The target was a rhodanese-like domain-containing protein from Roseobacteraceae: MPAKMHRRAFLVGGQTAFFAVLAAPLSAQRGQVLSPSEAFDALLADTMRIIDVRSREEWQETGVGSGVWPISMHESRFAERLFASKSLSGDRQIGLICATGGRSASLLGALIRAGNSSGYADISEGMLGSGSGPGWIASGLPTVPLDVALQNMPAELA

The starting binder was an antibody Fv: VH: QVQLVESGGGSVQPGRSLRLSCEASGFTFSDYRMHWVRQPPGKGLEWVSSIKDSGSSTAYADSVKGRFTISRDNARNSLYLQMNSLRLEDTAFYYCAKGADAGSPFFYYFDYWGQGTLVTVSS VL: QSVLTQPPSASGTPGQRVTISCSGSSSNIRRSPLYWYQQLPGTAPKLLIYRSSKRASGVPDRFSGSRSGTSASLAISGLRSEDEADYYCAAQSLSAPGQIVFGTGTKVTVL

Predicted starting complex, target first:
């Protein structure tokens, strides 16, 4: 029987404490960053869940990564669905992916500023690649059509 | 204690239909994907069909697609397999199997199995 | 065509180590996490190994699974007469979700 998730995983990069007048806001610290291949390996190892935050049109154009939850940051109820996803995921991390890394980095920054820095990671290359690397698709990682990805969503996240 | 009890097996002629049932207990049935797996006597295991926790999505092996229909009734903790247009090669033990919870994107956790029900298709 | 190939049989004497291989014909199947099932004579299958190397509840630690790239195996150390059974690997297709493939099966005989 697979074990239920009861333990925290410490996959997030370290927080540094600043003292006195030199302290920077916590939002200045880097969150955890993964390549698409690292994130997919974590998904397969059951230590991560992955959310594609792109628009529905973008999902339709490229497909969605195999095993990835399509939850658009451009649709209503995004925050509700994101936090339900984390709750459903237990101690697993949530990897955030968009097209080229801009949206997912901005979202991780907002989560850090709100005090939710642990439990999330940025898949900064995105689906399409960036200056950081080739991205999910060019790395040869599998995709599925949007309708298949939506059919695989847990009912709680719809 | 998880239990899965299959029923509805029997002997039928080619072209006829049978409906298998699986009664589940000892877990929250509506949280889990469910599966049918078959095994011809003296042969290996073959996945037949899967159904999502809500029943909203199904998958079938190519060998049964269009002939078999998986369904579930979450109020009764029951899984079903409607088998139409039965063929000689459908002769097998049919197992009900519990899968991973709905939050898992990959479904190979058949962590509990029933004892199987025999379907024999012969003229 | 998605096929998981296993040797048809393996054997050993009590106390020996037996290894069963599992290989796929498709890169998506070979990359998928692998699961191993034991089927004792006259019984339903039972889960031994999930996620390639993790033992299911109640499975003795003499059973171990491993994966190296696209190659996977089940090892039984300290072979016992009660280990005589059929063993199956399984995987899900990563590109055709919902498709599940069992290996061809290996009969382990204890001499």
């Amino acid at each position: 029987m697979p074990a239920k998730m009861h333990r925290r995983a410490f996959l997030v990069g370290g927080q540094t404490a600043f003292f006195a007048v030199l302290a920077a806001p916590l939002s200045a610290q880097r969150g955890q960053v993964l390549s698409p291949s690292e994130a997919f390996d974590a998904l397969l190892a059951d230590t991560m869940r992955i959310i594609d935050v792109r628009s529905r049109e973008e999902w339709q154009e490229t497909g969605v990564g195999s095993g990835v939850w399509p939850i658009s940051m451009h649709e209503s109820r995004f925050a509700e669905r994101l936090f339900a996803s984390k709750s459903l995921s237990g101690d697993r991390q949530i990897g955030l992916i968009c097209a080229t890394g801009g949206r997912s980095a901005s979202l991780l920054g907002a989560l850090i500023r709100a005090g939710n820095s642990s439990g999330y990671a940025d898949i900064s290359e995105g689906m399409l690649g960036s200056g950081s690397g080739p991205g999910w698709i060019a790395s040869g990682l599998p995709t599925v059509p949007l309708d298949v990805a939506l059919q695989n969503m847990p009912a709680e996240l719809a | 204690q998880v239990q899965l009890v299959e029923s509805g097996g029997g002997s039928v002629q080619p072209g006829r239909s049978l409906r298998l049932s699986c009664e589940a207990s000892g877990f929250t049935f509506s949280d889990y994907r469910m599966h049918w797996v078959r095994q011809p006597p003296g042969k290996g295991l073959e996945w037949v069909s899967s159904i999502k926790d809500s029943g909203s999505s199904t998958a079938y092996a190519d060998s049964v697609k269009g002939r078999f229909t998986i369904s579930r009734d979450n109020a009764r903790n029951s899984l079903y397999l409607q088998m139409n247009s039965l063929r000689l090669e459908d002769t097998a033990f049919y197992y009900c199997a519990k899968g991973a919870d709905a939050g898992s994107p990959f479904f190979y956790y058949f962590d509990y199995w029933g004892q199987g029900t025999l379907v024999t298709v012969s003229s | 065509q998605s096929v998981l190939t296993q040797p048809p049989s393996a054997s050993g004497t009590p106390g020996q180590r037996v290894t069963i291989s599992c290989s796929g014909s498709s890169s998506n199947i070979r990359r998928s996490p692998l699961y191993w099932y034991q089927q004792l004579p006259g019984t339903a299958p039972k889960l031994l190994i999930y996620r390639s190397s993790k033992r299911a509840s109640g499975v003795p630690d003499r059973f171990s699974g491993s994966r190296s790239g696209t190659s996977a195996s089940l090892a039984i150390s300290g072979l016992r007469s009660e280990d005589e059974a059929d063993y199956y690997c399984a995987a899900q297709s990563l590109s055709a979700p919902g498709q599940i493939v069992f290996g061809t099966g290996t009969k382990v005989t204890v001499l």

Residues are numbered sequentially along each chain, not by an antibody scheme. Every structure and outcome here was computed, and none was measured.

The site combined helices and loops. Heavy-chain CDR-H3 lay against target Leu43, Leu44, Arg49 and Gly67, while CDR-H2 met Gln151 and Met153. The light chain covered target Phe40, Asp41, Leu44, Asp46, Ser66 and Pro142. Each design was built on and compared with the best so far, called the reference.

## Design 1: light-chain R31Y

Light-chain Arg31, in CDR-L1, packed against target Phe40 and formed a salt bridge with Asp41. Changing it to tyrosine brought a large predicted loss. No reliable pose emerged, perhaps because a neutral ring could not replace the charge pair in this setting.

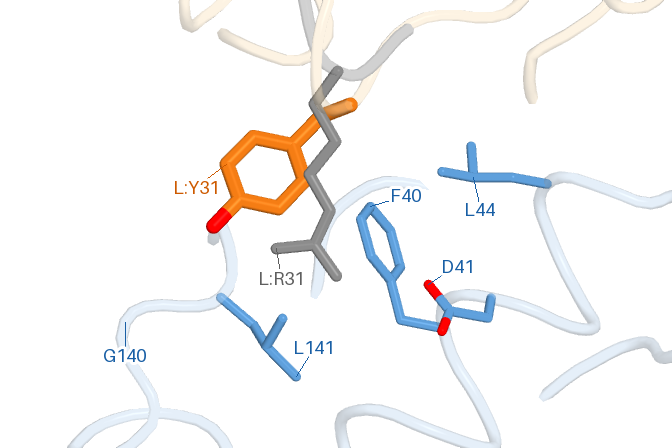
Light-chain R31Y near target Phe40 and Asp41, with the old side chain gray, the new one orange and target residues blue. These views use one predicted model apiece and draw its polar contacts as dashes; the text goes by what most predictions agree on, which may be fewer bonds.

## Design 2: light-chain R31Y and R51E

R31Y was paired with a charge reversal at light-chain Arg51, the CDR-L2 residue salt-bridged to target Asp46. The pair was predicted to be severely damaging, and the pose was uncertain. Glutamate could repel Asp46, but R31Y alone had already cost a great deal.

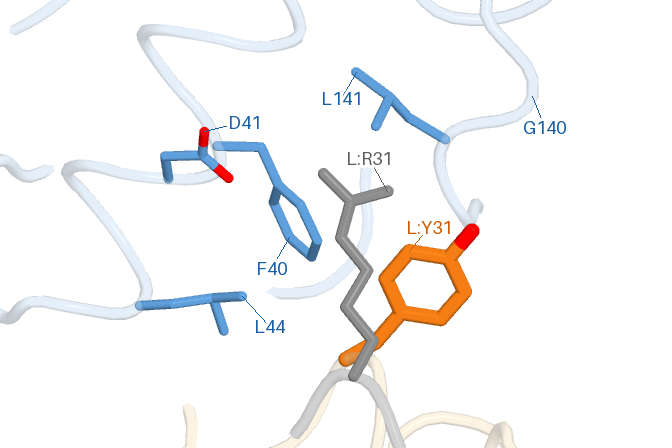
Light-chain R31Y beside target Phe40, Asp41 and Leu44.

## Design 3: heavy-chain A102P

Heavy-chain Ala102, in CDR-H3, only grazed target Pro154. Proline there was predicted to be tolerated, with no real change, and the reference stayed. The light touch persisted, suggesting that the loop could accept a stiffer backbone. Elsewhere, heavy-chain Lys52 stopped packing against target Gln151, and heavy-chain Asp101 came near the like-charged target Asp46.

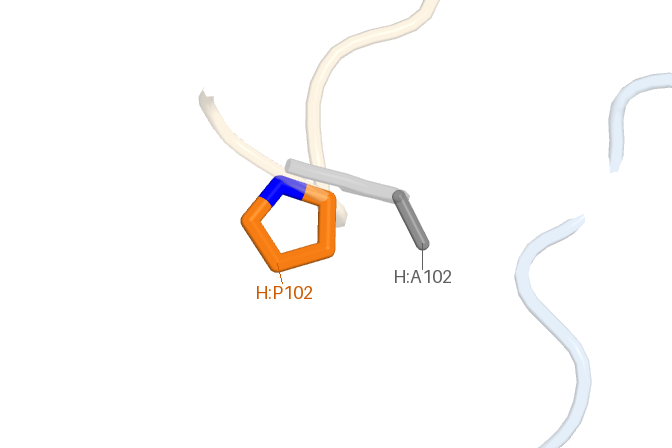
Heavy-chain A102P, with no target residue close enough to draw.

## Design 4: heavy-chain P105D and light-chain P97S

Heavy-chain Pro105, in CDR-H3, rested on target Leu43, Arg49 and Gly67. Light-chain Pro97, in CDR-L3, brushed target Val144, Val148 and Asn152. Replacing both gave a predicted loss. Asp105 merely skimmed target Asn152 and Ser97 made no lasting contact, although heavy-chain Phe107 gained packing on target Leu44. Either mutation may have loosened its loop.

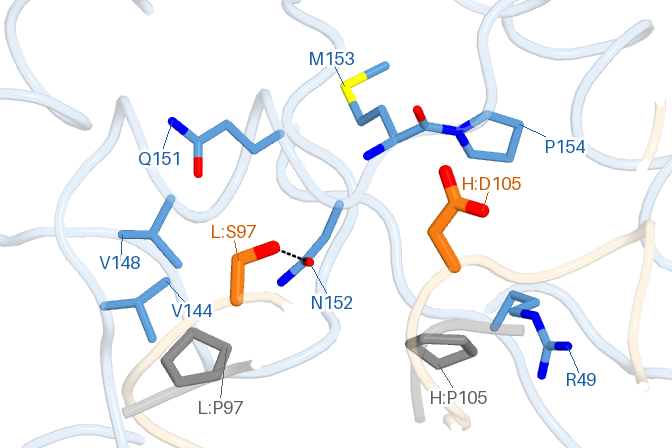
Heavy-chain P105D and light-chain P97S, with target Arg49, Val144, Val148 and Asn152.

## Design 5: light-chain R51G and S57Y

These CDR-L2 mutations replaced light-chain Arg51, the partner of target Asp46, and Ser57, which had no steady target contact. The predicted loss was large. No dependable pose remained. Removing the salt bridge was a plausible cause, though the tyrosine may have contributed.

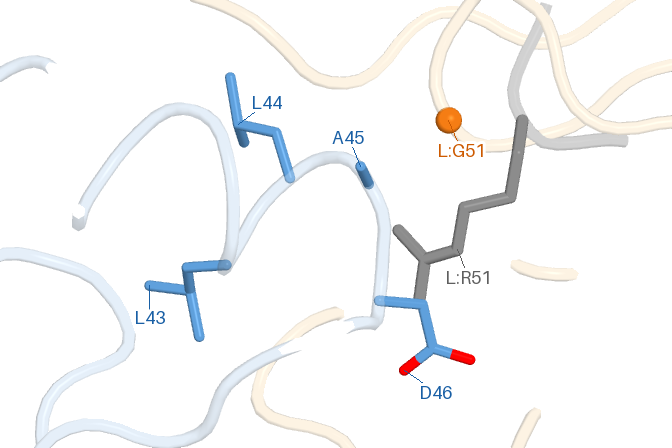
Light-chain R51G near target Leu44 and Asp46.

## Design 6: heavy-chain S57D and S104I

Heavy-chain Ser57, in CDR-H2, packed against target Gln151, while Ser104, in CDR-H3, barely reached target Arg49. Aspartate and isoleucine together were predicted to be highly damaging. Without a trustworthy pose, the effects of added charge and added bulk could not be told apart.

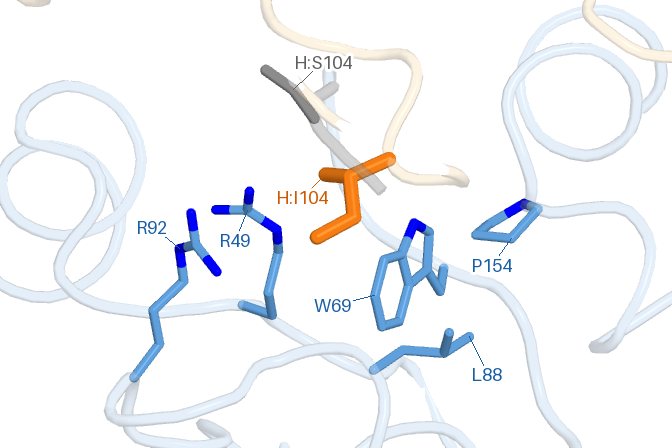
Heavy-chain S104I near target Arg49, Trp69 and Leu88.

## Design 7: light-chain R31I and Y50H

Isoleucine replaced light-chain Arg31, the contact for target Phe40 and Asp41, and histidine replaced framework Tyr50, which grazed target Met1. A predicted loss followed. The pose shifted, leaving Ile31 just touching target Leu44 and His50 without a steady partner. Giving up both the packing and the salt bridge at position 31 may have been responsible.

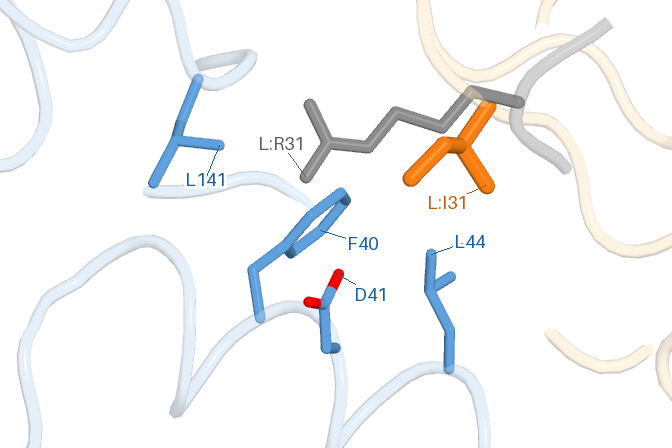
Light-chain R31I with target Phe40, Asp41 and Leu44.

## Design 8: heavy-chain S57A

This mutation removed the hydroxyl from heavy-chain Ser57, which lay against target Gln151. It was predicted to be tolerated, about level with the reference, and was not kept. Alanine packed against the same residue, so the hydroxyl seemed dispensable, although heavy-chain Lys52 lost its hydrogen bond to the Gln151 backbone.

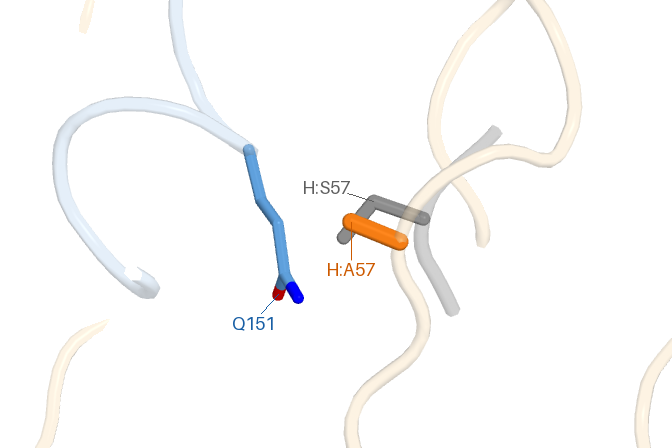
Heavy-chain S57A beside target Gln151.

## Design 9: heavy-chain A102P and light-chain R31Y

Two earlier mutations were combined, at heavy-chain Ala102 beside target Pro154 and at light-chain Arg31 against target Phe40 and Asp41. Together they were predicted to be advantageous, and this design became the reference.

The pose shifted. Tyr31 packed against target Phe40 and Pro142, while Pro102 still only grazed Pro154. Heavy-chain Arg33 and Ser57 gained hydrogen bonds to target Gln151, and heavy-chain Phe107 packed against target Asn152. Light-chain Leu94 lost its contacts with target Phe40 and Ser66. Neither mutation had helped alone, so the stiffer loop may have favored a pose in which the aromatic ring could use this nonpolar patch.

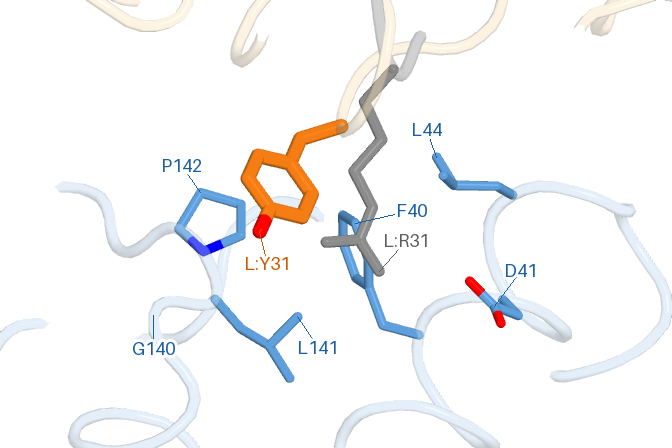
Light-chain R31Y among target Phe40, Gly140, Leu141 and Pro142.

## Design 10: heavy-chain G103N and Y108P

In the new reference, heavy-chain Gly103 lightly touched target Arg49, Trp69, Leu88 and Pro154, and Tyr108 hydrogen-bonded to target Asn152. Mutating both CDR-H3 residues produced a predicted gain, and both changes were carried forward. Asn103 packed against Pro154, Pro108 had no steady contact, and heavy-chain Pro105 added packing on target Trp69. Extra contact and a more restrained loop may have outweighed the lost hydrogen bond, but neither mutation was tested alone.

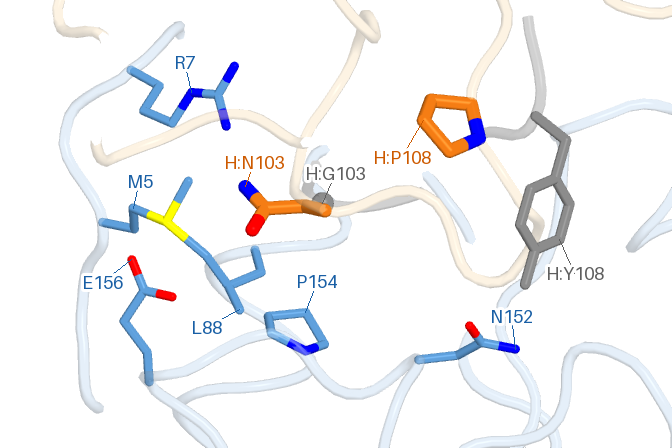
Heavy-chain G103N and Y108P, with target Leu88, Asn152 and Pro154.

## Design 11: heavy-chain P105L

Heavy-chain Pro105 now sat against target Leu43, Arg49, Gly67 and Trp69. Leucine in its place was predicted to be very damaging. No convincing pose was found. Since leucine is also nonpolar, proline's compact shape or backbone constraint probably mattered more than hydrophobicity.

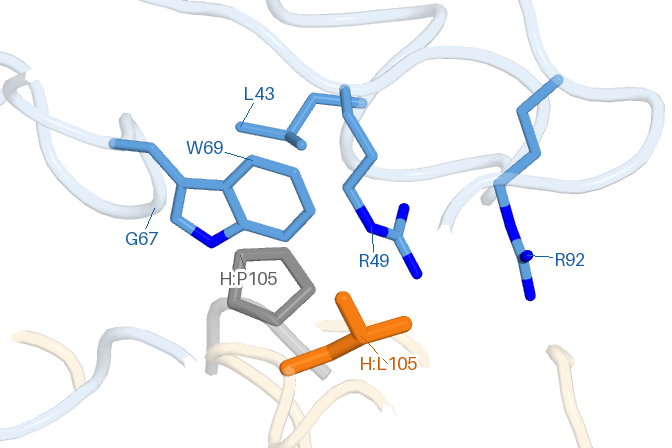
Heavy-chain P105L near target Leu43, Arg49, Gly67 and Trp69.

## Design 12: heavy-chain F106L and light-chain R30A

Heavy-chain Phe106, in CDR-H3, covered target Leu43, Leu44 and Gly67, while light-chain Arg30, in CDR-L1, skimmed target Phe40 and Leu44. Shrinking both led to a large predicted loss and an unresolved pose. Leucine may have covered the nonpolar patch less well than the ring, though R30A could share the blame.

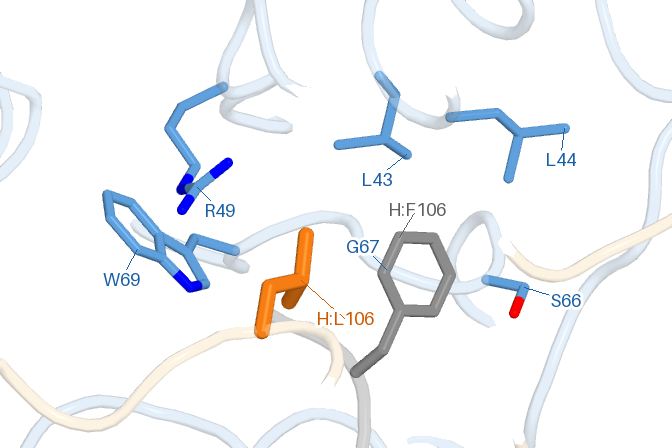
Heavy-chain F106L near target Leu43, Leu44 and Gly67.

## Design 13: heavy-chain P105Q and light-chain Y31S

Glutamine replaced heavy-chain Pro105 at the patch around target Gly67 and Trp69. Serine replaced light-chain Tyr31, which packed against target Phe40 and Pro142 and hydrogen-bonded to the Gly140 backbone. The result was another large predicted loss, with no reliable pose. Removing two well-packed rings at once probably left too little to seat the antibody.

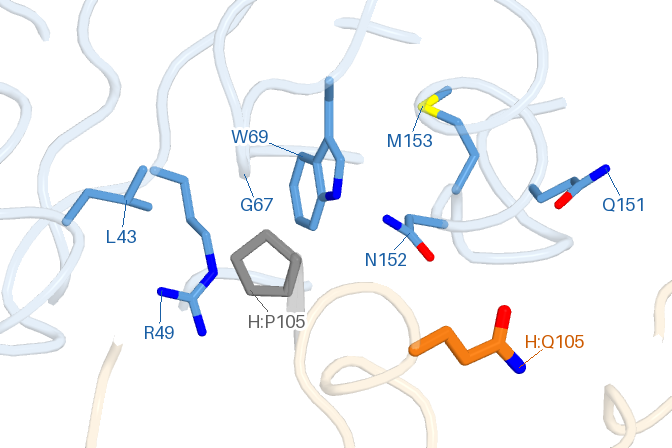
Heavy-chain P105Q, laid onto the earlier design's pose, near target Leu43, Arg49, Gly67 and Trp69.

## Design 14: heavy-chain F107P

By now heavy-chain Phe107, in CDR-H3, only brushed target Asn152. Proline was predicted to be advantageous and joined the reference. It made the same faint contact, so the contacts did not explain the gain. It may have helped hold the loop in shape.

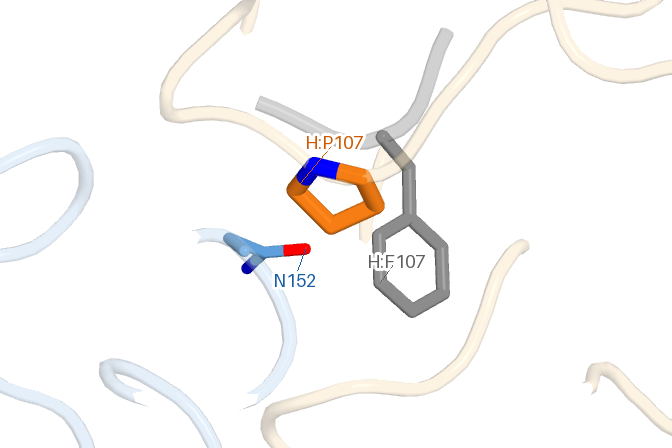
Heavy-chain F107P beside target Asn152.

## Design 15: heavy-chain P105S

In this reference, heavy-chain Pro105 packed against target Arg49, Gly67 and Trp69. Serine there gave a predicted loss. It kept the packing on Gly67 and Trp69 and hydrogen-bonded to the Gly67 backbone, but no longer packed against Arg49. Heavy-chain Asn103 traded target Pro154 for Leu88, and Pro107 pressed closer to target Asn152. The new bond apparently could not make up for proline's shape and rigidity.

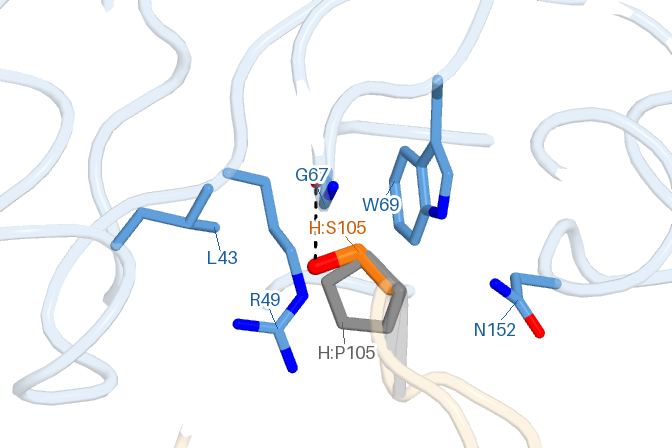
Heavy-chain P105S with target Arg49, Gly67 and Trp69.

## Design 16: heavy-chain T58E and P105L

Heavy-chain Thr58, in CDR-H2, grazed target Gln151, and Pro105 rested on target Arg49, Gly67 and Trp69. Glutamate and leucine together were predicted to be strongly damaging. Glu58 still grazed Gln151, while Leu105 kept proline's partners and added target Leu43. The contacts offered no explanation, but the result matched leucine's earlier showing alone.

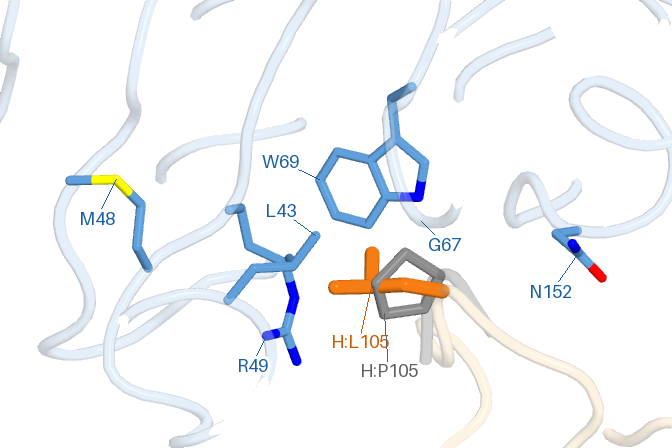
Heavy-chain P105L among target Leu43, Arg49, Gly67 and Trp69.

## The overall best design

Design 14 remained the reference, a large predicted gain over the start with a confidently modelled interface. It carried heavy-chain A102P, G103N, F107P and Y108P, plus light-chain R31Y.

Its sequence was: VH: QVQLVESGGGSVQPGRSLRLSCEASGFTFSDYRMHWVRQPPGKGLEWVSSIKDSGSSTAYADSVKGRFTISRDNARNSLYLQMNSLRLEDTAFYYCAKGADPNSPFPPYFDYWGQGTLVTVSS VL: QSVLTQPPSASGTPGQRVTISCSGSSSNIRYSPLYWYQQLPGTAPKLLIYRSSKRASGVPDRFSGSRSGTSASLAISGLRSEDEADYYCAAQSLSAPGQIVFGTGTKVTVL

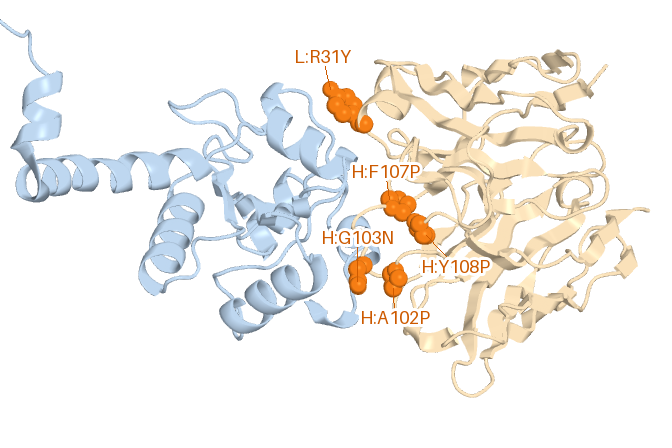
The whole final complex, with the target pale blue, the binder pale orange and side chains that differ from the start as orange spheres.

## What this target wants

The predictions favored a proline-rich CDR-H3, with heavy-chain Pro105 against target Arg49, Gly67 and Trp69, aromatic Phe106 over Leu43 and Leu44, and Asn103 against Pro154. Heavy-chain Arg33 and Lys52 supplied hydrogen-bond donors to the target's Leu150 to Met153 stretch, largely its backbone. A small neutral residue sufficed at heavy-chain position 57 in the starting pose.

On the light chain, they favored Tyr31 against target Phe40, Leu141 and Pro142, but only in designs that also had heavy-chain Pro102. Positively charged light-chain Arg51 paired with target Asp46, despite the nearby target Arg49. Light-chain Gln92 hydrogen-bonded to target Ser66, and nonpolar Pro33, Leu94 and Pro97 completed the packing.

Above all, the predictions argued against replacing heavy-chain Pro105, even with a residue that made more contacts. They also discouraged shrinking heavy-chain Phe106 or light-chain Tyr31 and removing the charge of light-chain Arg51, though each of those changes was tested only alongside another mutation.